Side-chain changes in a minibinder against a bacterial nucleoside phosphate hydrolase

The starting design, a 74-residue minibinder, lay with two helices against a putative bacterial 2'-deoxynucleoside 5'-phosphate N-hydrolase 1. Structures and effects on binding were all computed from models of the complex, and none was measured.

Target: MNIYFSCSITGGRNDQQIYQKMVEFMVARGHEVLTAHLSKADILEDERVISPLEVYQRDVKWVDQCDVLIAEVSTPSHGVGYEIALALLQEKPVLCCYQSGHTVSKMILGNTHPTLSLYAYQDAQDVLGELDRYLRALEISA

Starting design: GDEDLSPEEREFRAMMRSFAQEMKKYPKNKAAENARSVLAALAYAIGDEFYELAESFVDWYLADRDFDAFLASS

In silico complex, binder last:
Amino acid sequence: MNIYFSCSITGGRNDQQIYQKMVEFMVARGHEVLTAHLSKADILEDERVISPLEVYQRDVKWVDQCDVLIAEVSTPSHGVGYEIALALLQEKPVLCCYQSGHTVSKMILGNTHPTLSLYAYQDAQDVLGELDRYLRALEISA
Amino acid sequence: GDEDLSPEEREFRAMMRSFAQEMKKYPKNKAAENARSVLAALAYAIGDEFYELAESFVDWYLADRDFDAFLASS
Repeated sequence: MNIYFSCSITGGRNDQQIYQKMVEFMVARGHEVLTAHLSKADILEDERVISPLEVYQRDVKWVDQCDVLIAEVSTPSHGVGYEIALALLQEKPVLCCYQSGHTVSKMILGNTHPTLSLYAYQDAQDVLGELDRYLRALEISA
Repeated sequence: GDEDLSPEEREFRAMMRSFAQEMKKYPKNKAAENARSVLAALAYAIGDEFYELAESFVDWYLADRDFDAFLASS
């Protein structure tokens, strides 16, 4: 499947290792991750070489092309929220993952949109197991 | 004026303007069915204090009113 992976690139790097593991896992399972560059440790330096308009147009196009949006929502981000909203408007499947024990906005936790799924994970192994289950279930339902 | 707005309010208005353009690409009944849940995701990004403004936008949009007029009045 074509996957849009959404995560914070301006809110901090504390979870960069988990982002990288999630992207690597999905690629290893044969999925096309449109936003794979977001898991890189030097993403802020890479993004500075293109204009804000080019970033916006690219990301909107990738949301349009994706079969599913996978978001890590532990760290609040304007871009992540916008991309989730855009995917939900298009009625695409969205999985929001967050670390158990983190305070996550009620706007995500209380969101009852029919194509939105939530998962609170304990560690990387936990979230990778949920990714495998979730993505396999989507492929079977297709 | 727009110069008097906080950085957070400017960002919210910019996001709402961009999102309204994306909404116009879809039939209004599809956007209306999803609008509140969609705008809750936008409020997540900006701050819960902007949720009421996002909700007012939904009501404005469902009433078939111009989005630029909404921004001017809010």

The binder's first helix ran past target His78, Tyr82 and Tyr56. Its second crossed target Ile84, Ala85, Leu88 and Leu89 and met the loops bearing Glu91 and His113, while its third reached target Ser105 and Met107. Each variant was built on the template, the best design up to that point. All changes below were made in the binder.

With Glu11 to Asp, Glu22 to Pro and Tyr44 to His installed, the design was predicted to be an inferior binder. It found no reliable pose. Glu22 had hydrogen-bonded to target Tyr56, Tyr44 to the backbone of target Val73, and Glu11 had touched target His78. Proline may have disrupted the first helix, though its effect was not isolated.

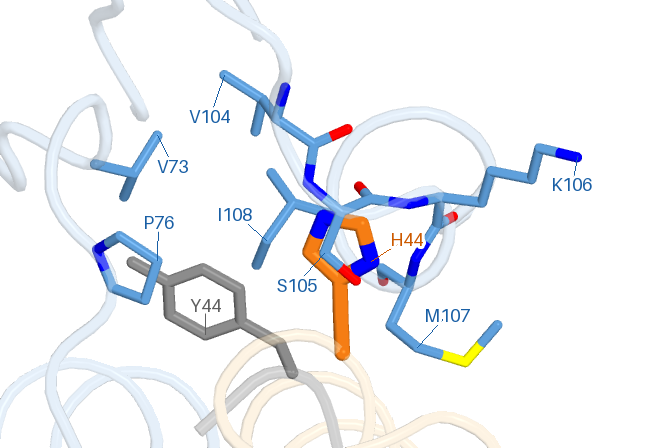
Tyr44 to His, laid onto the template's pose near target Val73, Pro76 and Ile108, with the old side chain gray, the new one orange and target residues blue. These views use one predicted model apiece and draw its polar contacts as dashes; the text goes by what most predictions agree on, which may be fewer bonds.

When the binder carried Met15 to Leu and Ser18 to Asp, its predicted affinity rose. Leu15 kept methionine's contacts with target His78 and Tyr82. Asp18 still lay against target Tyr56 and Tyr82 and added a backbone hydrogen bond to the latter, which perhaps steadied the helix. This became the template.

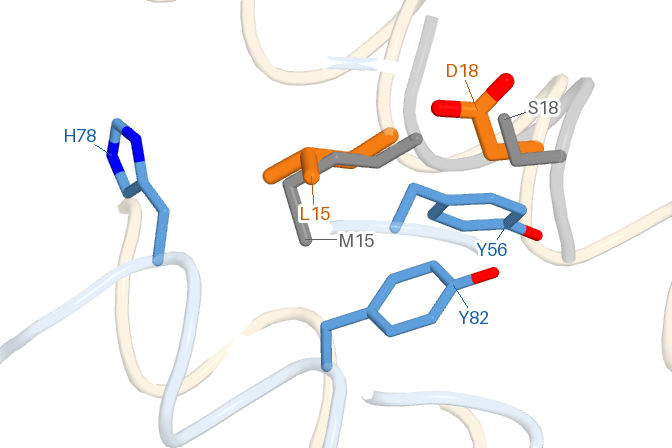
Ser18 to Asp and Met15 to Leu beside target Tyr56, His78 and Tyr82.

Once the binder acquired Lys30 to Arg and Asn34 to Arg, the modelled complex was less stable. Lys30 had formed a salt bridge with target Glu91, and Asn34 had rested on target His113 and Pro114. The variant could not be placed with confidence, leaving no contacts to explain the loss.

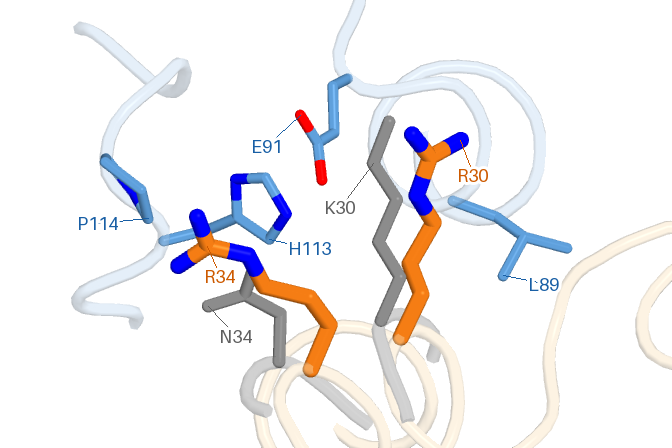
Asn34 to Arg and Lys30 to Arg near target Glu91, His113 and Pro114.

Lys30 to Arg, Ser37 to Asp and Ala45 to Gly together gave a superior binder in the prediction. Arg30 preserved the salt bridge to target Glu91, while Gly45 drew away from target Ser77 and His78, and Asp18 lost target Tyr82. Asp37 kept serine's backbone hydrogen bond to target Asn111 and added bonds to the Thr112 side chain and the backbone of Thr112 and His113. A carboxylate suits a loop offering hydroxyl and amide donors, so this seemed the likeliest source of the gain. All three changes were kept.

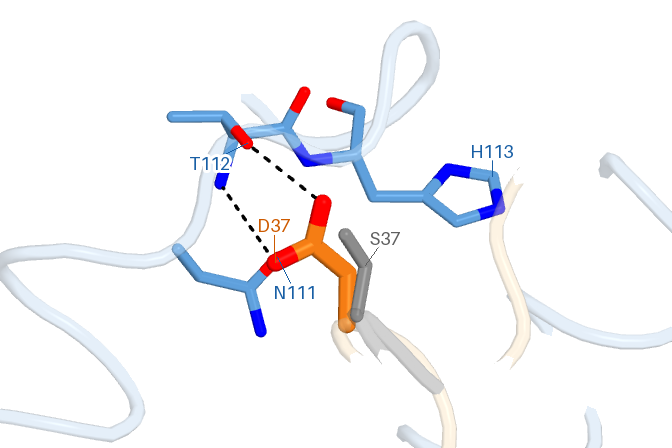
Ser37 to Asp beside target Asn111, Thr112 and His113.

With Glu22 to Ser and Tyr26 to Arg, the computed affinity fell. Ser22 lost glutamate's hydrogen bond to target Tyr56 and only grazed Leu86, probably for lack of reach. Arg26 retained tyrosine's contacts with target Leu89 and Gln90. Farther off, binder Asp48 lost its hydrogen bond to target Ser105.

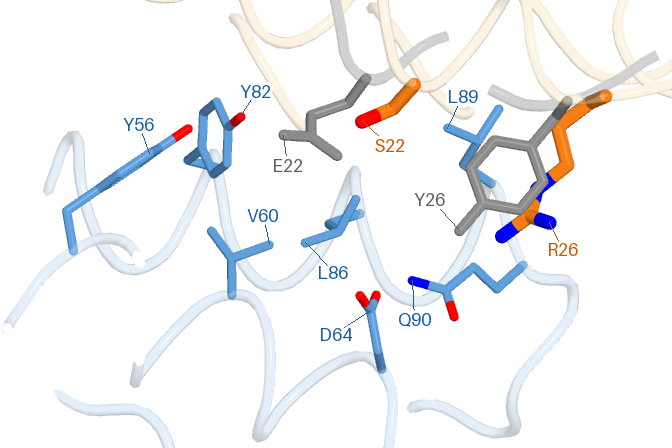
Glu22 to Ser and Tyr26 to Arg near target Tyr56, Leu86, Leu89 and Gln90.

Asn34 to Val, Asp37 to Lys and Ala40 to Leu left the predicted complex much less stable. No dependable pose emerged. Lysine could not accept the hydrogen bonds that Asp37 had received from the target's Thr112 loop, a plausible cause. Valine beside target His113 or the bulkier leucine against target Met107 may also have contributed.

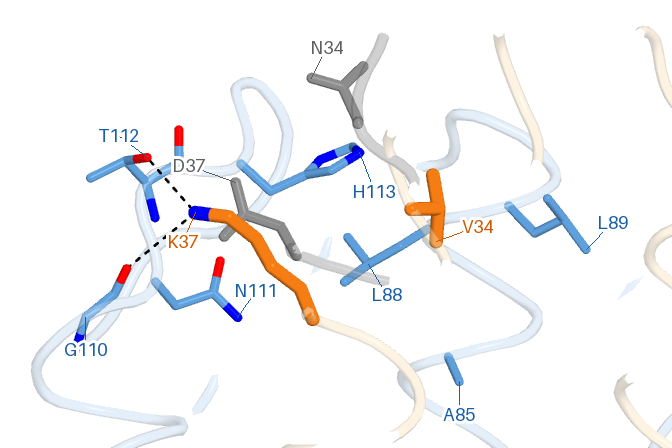
Asp37 to Lys and Asn34 to Val near target Asn111, Thr112 and His113.

With Ala41 to Tyr and Asp48 to Gln installed, the model indicated a far inferior binder. Its placement was uncertain. Ala41 had fitted against target Ile84 and Ala85, where a ring probably had no room, and Asp48 had hydrogen-bonded to target Ser105 and the Lys106 backbone.

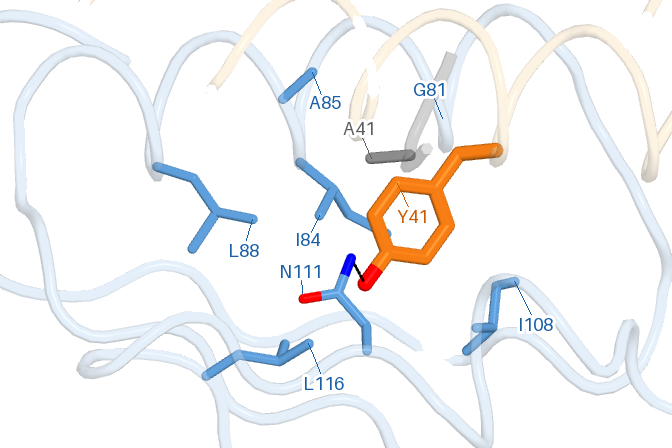
Ala41 to Tyr among target Gly81, Ile84, Ala85 and Leu88.

When the binder carried Ala40 to Asn and Leu42 to Trp, its expected affinity dropped. Asn40 still touched target Met107, but Trp42 kept only Tyr82 of leucine's target partners, losing Ala85. Binder Glu11 also left target His78, and Glu22 lost its bond to target Tyr56, suggesting that the large ring had displaced the first helix.

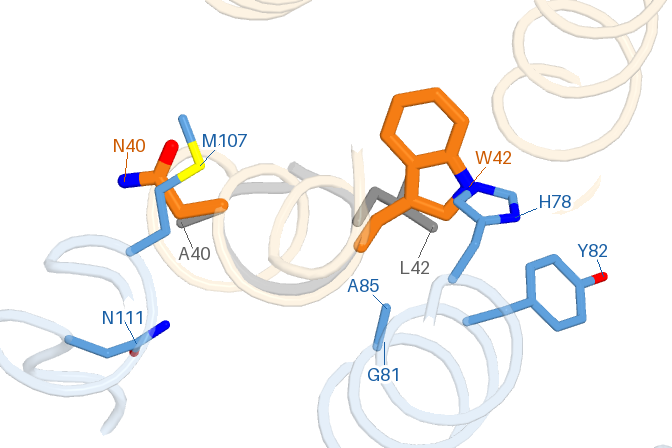
Leu42 to Trp and Ala40 to Asn near target Tyr82, Ala85 and Met107.

Ala31 to Leu and Ile46 to Ala made the modelled complex more stable. Leu31 reached target Leu89, which alanine had only brushed, while Ala46 gave up most of isoleucine's contact with target His78. Binder Asp18 regained its packing and backbone bond with target Tyr82, although Arg30 stopped packing against target Glu91. Added nonpolar contact or relief of crowding could have explained the gain, and both changes entered the template.

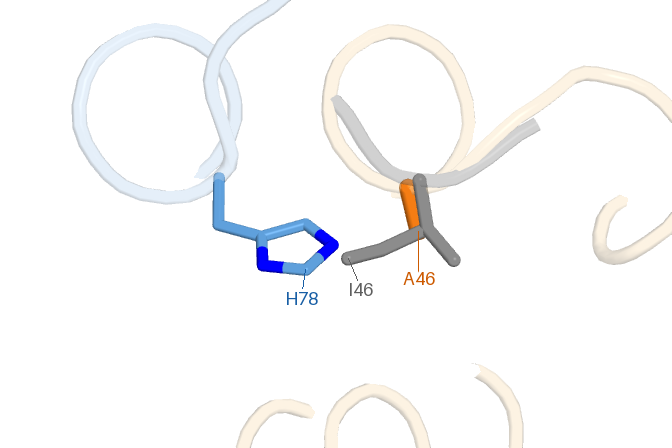
Ile46 to Ala beside target His78.

With Asp18 to Ser and Lys25 to Glu, the prediction was for an inferior binder. Ser18 touched target Tyr56 and Tyr82 but lacked the backbone bond to Tyr82. Position 25 had no lasting target contact either way. Binder Tyr26 gained bonds to target Glu91 and the Leu89 backbone, so the contacts gave no simple explanation.

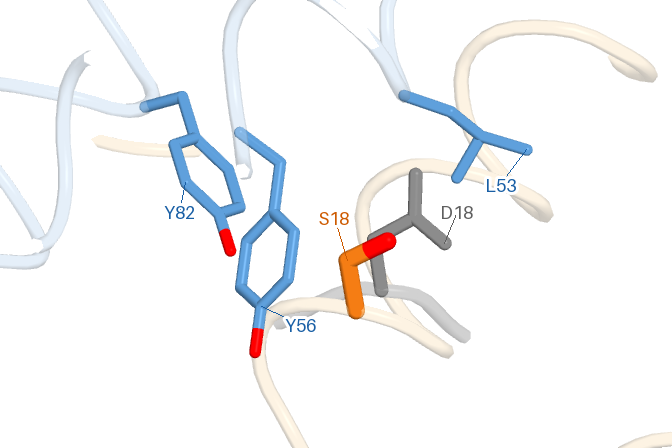
Asp18 to Ser near target Tyr56 and Tyr82.

When the binder carried Asn34 to Asp and Tyr44 to Ala, its predicted affinity held roughly steady. Asp34 brought a like charge near target Glu91. Ala44 touched only target Met107 and Ile108, giving up tyrosine's broad packing and its bonds to the backbone of target Val73 and Thr75. New hydrogen bonds, from binder Gly45 to the target His78 backbone and from Asp48 to the Lys106 backbone, may have compensated. The template stayed unchanged.

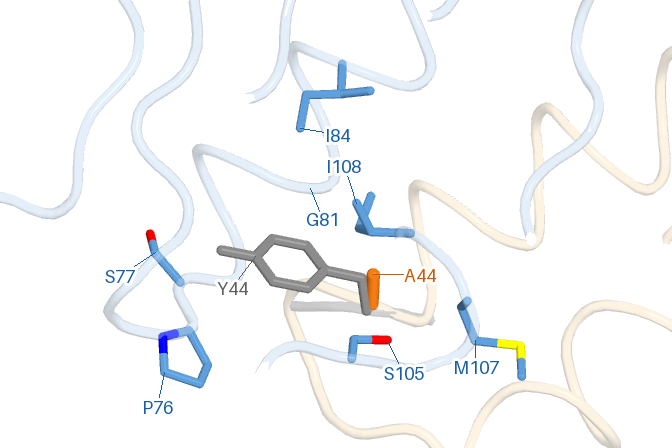
Tyr44 to Ala near target Pro76, Gly81, Met107 and Ile108.

After Tyr26 to Met and Ala46 to His, the computed complex was less stable. Met26 kept the contact with target Leu89, and His46 restored packing on target His78. However, binder Asp18 lost its backbone bond to target Tyr82, and Glu22 came close to the like-charged target Asp64. Renewed bulk at position 46 may have nudged the first helix.

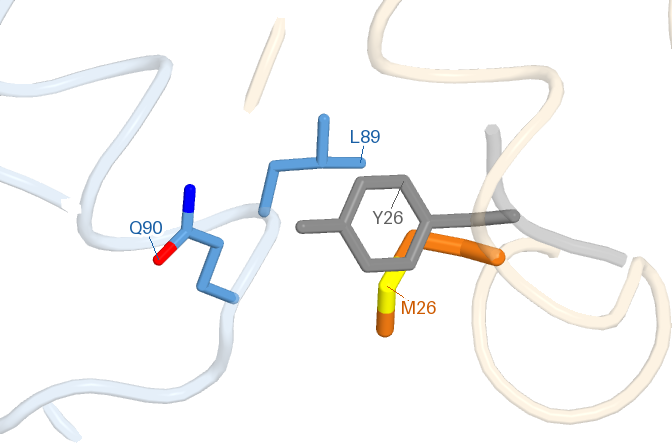
Tyr26 to Met beside target Leu89 and Gln90.

With Val38 to Phe and Leu42 to Ala installed, the design was expected to be a much poorer binder. The model settled on no trustworthy pose. Val38 had nestled among target Ala85, Leu88 and Leu89, and Leu42 against Tyr82 and Ala85. The pair probably overfilled one site while hollowing out the next.

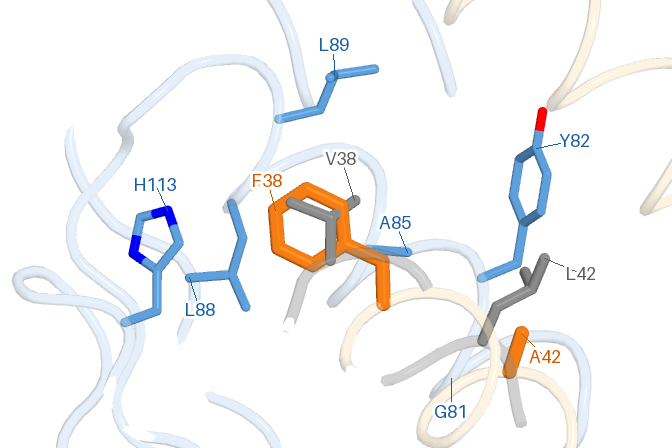
Val38 to Phe and Leu42 to Ala near target Tyr82, Ala85, Leu88 and Leu89.

Asn34 to Arg on its own raised the predicted affinity. Arginine rested on target His113 and Pro114 as asparagine had, and binder Leu42 lost contact with target Ala85, so the contacts did not explain the gain. Positive charge near target Glu91 may have helped, but the same pair of arginines at 30 and 34 had fared worse on an earlier template, so any benefit appeared to depend on context. The change was kept.

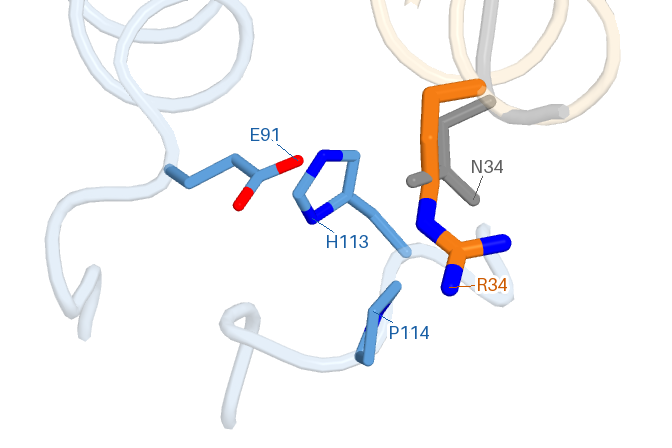
Asn34 to Arg near target Glu91, His113 and Pro114.

Once the binder acquired Glu8 to Asp and Phe19 to Val, the modelled complex was more stable. Asp8 hydrogen-bonded to target His78, which Glu8 had not steadily reached, while binder Glu11 lost its own bond there. Val19 touched only target Tyr82, giving up phenylalanine's packing on Ala85, Leu86 and Leu89. Binder Leu15 regained Tyr82 and Arg30 packed on Glu91 again, though the backbone bonds from positions 18 and 19 to Tyr82 and the bond from Glu22 to target Tyr56 disappeared. The first helix may have reseated around the smaller side chain. This became the template.

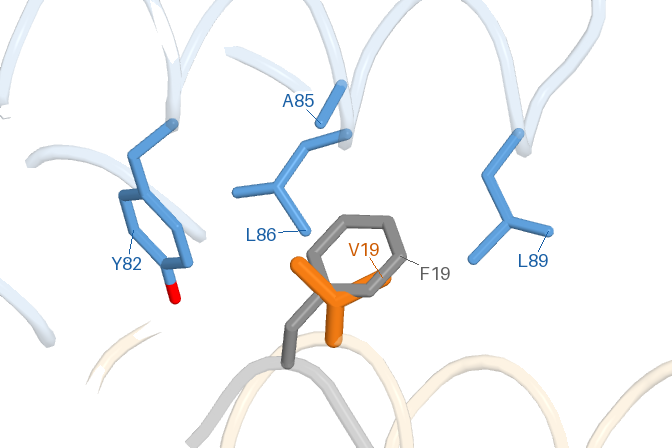
Phe19 to Val near target Tyr82, Ala85, Leu86 and Leu89.

With Phe12 to Ile and Tyr44 to Asn, the prediction was for a far inferior binder. No convincing pose was found. Phe12 had only skimmed target His78, whereas Tyr44 had packed among target Val73, Pro76, Val80 and Ile108. Since alanine had been tolerated at 44, losing the ring seemed an insufficient explanation. Burying a polar amide, or disturbing the binder's fold at 12, may have mattered.

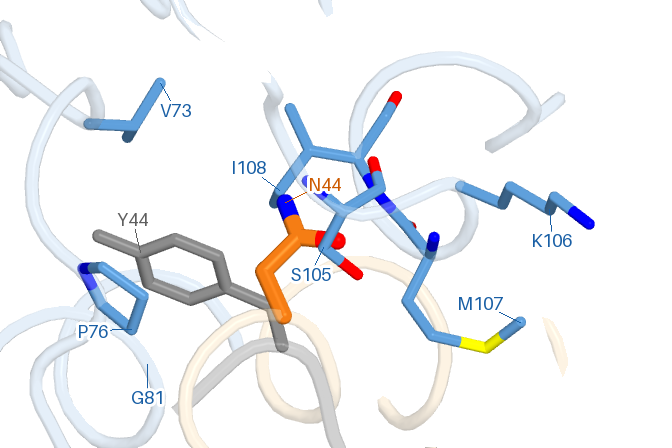
Tyr44 to Asn, laid onto the template's pose near target Val73, Pro76 and Ile108.

The best design was the one completed by Glu8 to Asp and Phe19 to Val. It also carried Leu15, Asp18, Arg30, Leu31, Arg34, Asp37, Gly45 and Ala46. It was predicted to bind far better than the start, with a confidently modelled interface in which both arginines formed salt bridges to target Glu91.

Final design: GDEDLSPDEREFRALMRDVAQEMKKYPKNRLAERARDVLAALAYGAGDEFYELAESFVDWYLADRDFDAFLASS

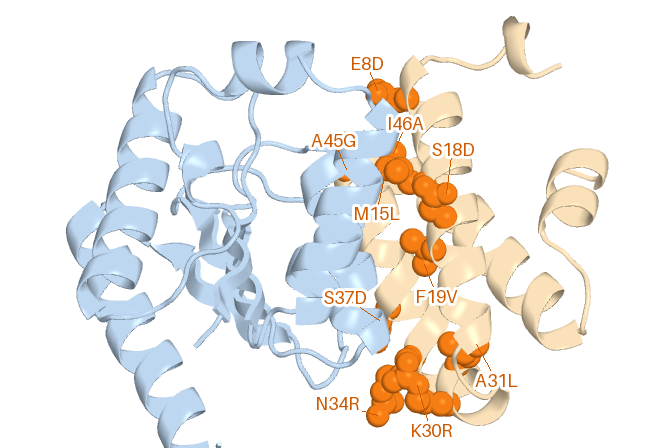
The final complex, with the target pale blue, the binder pale orange and side chains that differ from the start as orange spheres.

Overall, the predictions favored a closely fitted second helix, with binder Val38, Ala41 and Leu42 against the target's nonpolar stretch from Tyr82 to Leu89, Ala40 on target Met107, and small residues at 45 and 46 near target His78. Around this core they favored Asp37 for the target's Asn111 to His113 loop, arginines at 30 and 34 for target Glu91 once the other changes were present, and Asp48 for target Ser105. On the first helix they favored Asp8 at target His78, and Leu15, Asp18 and Val19 along target Tyr82. Binder Tyr44 made broad contacts, though alanine was tolerated in one pairing. The features to avoid, all inferred from variants with several changes, were aromatic bulk at 38, 41 or 42, lysine at 37, proline at 22, and histidine or asparagine at 44.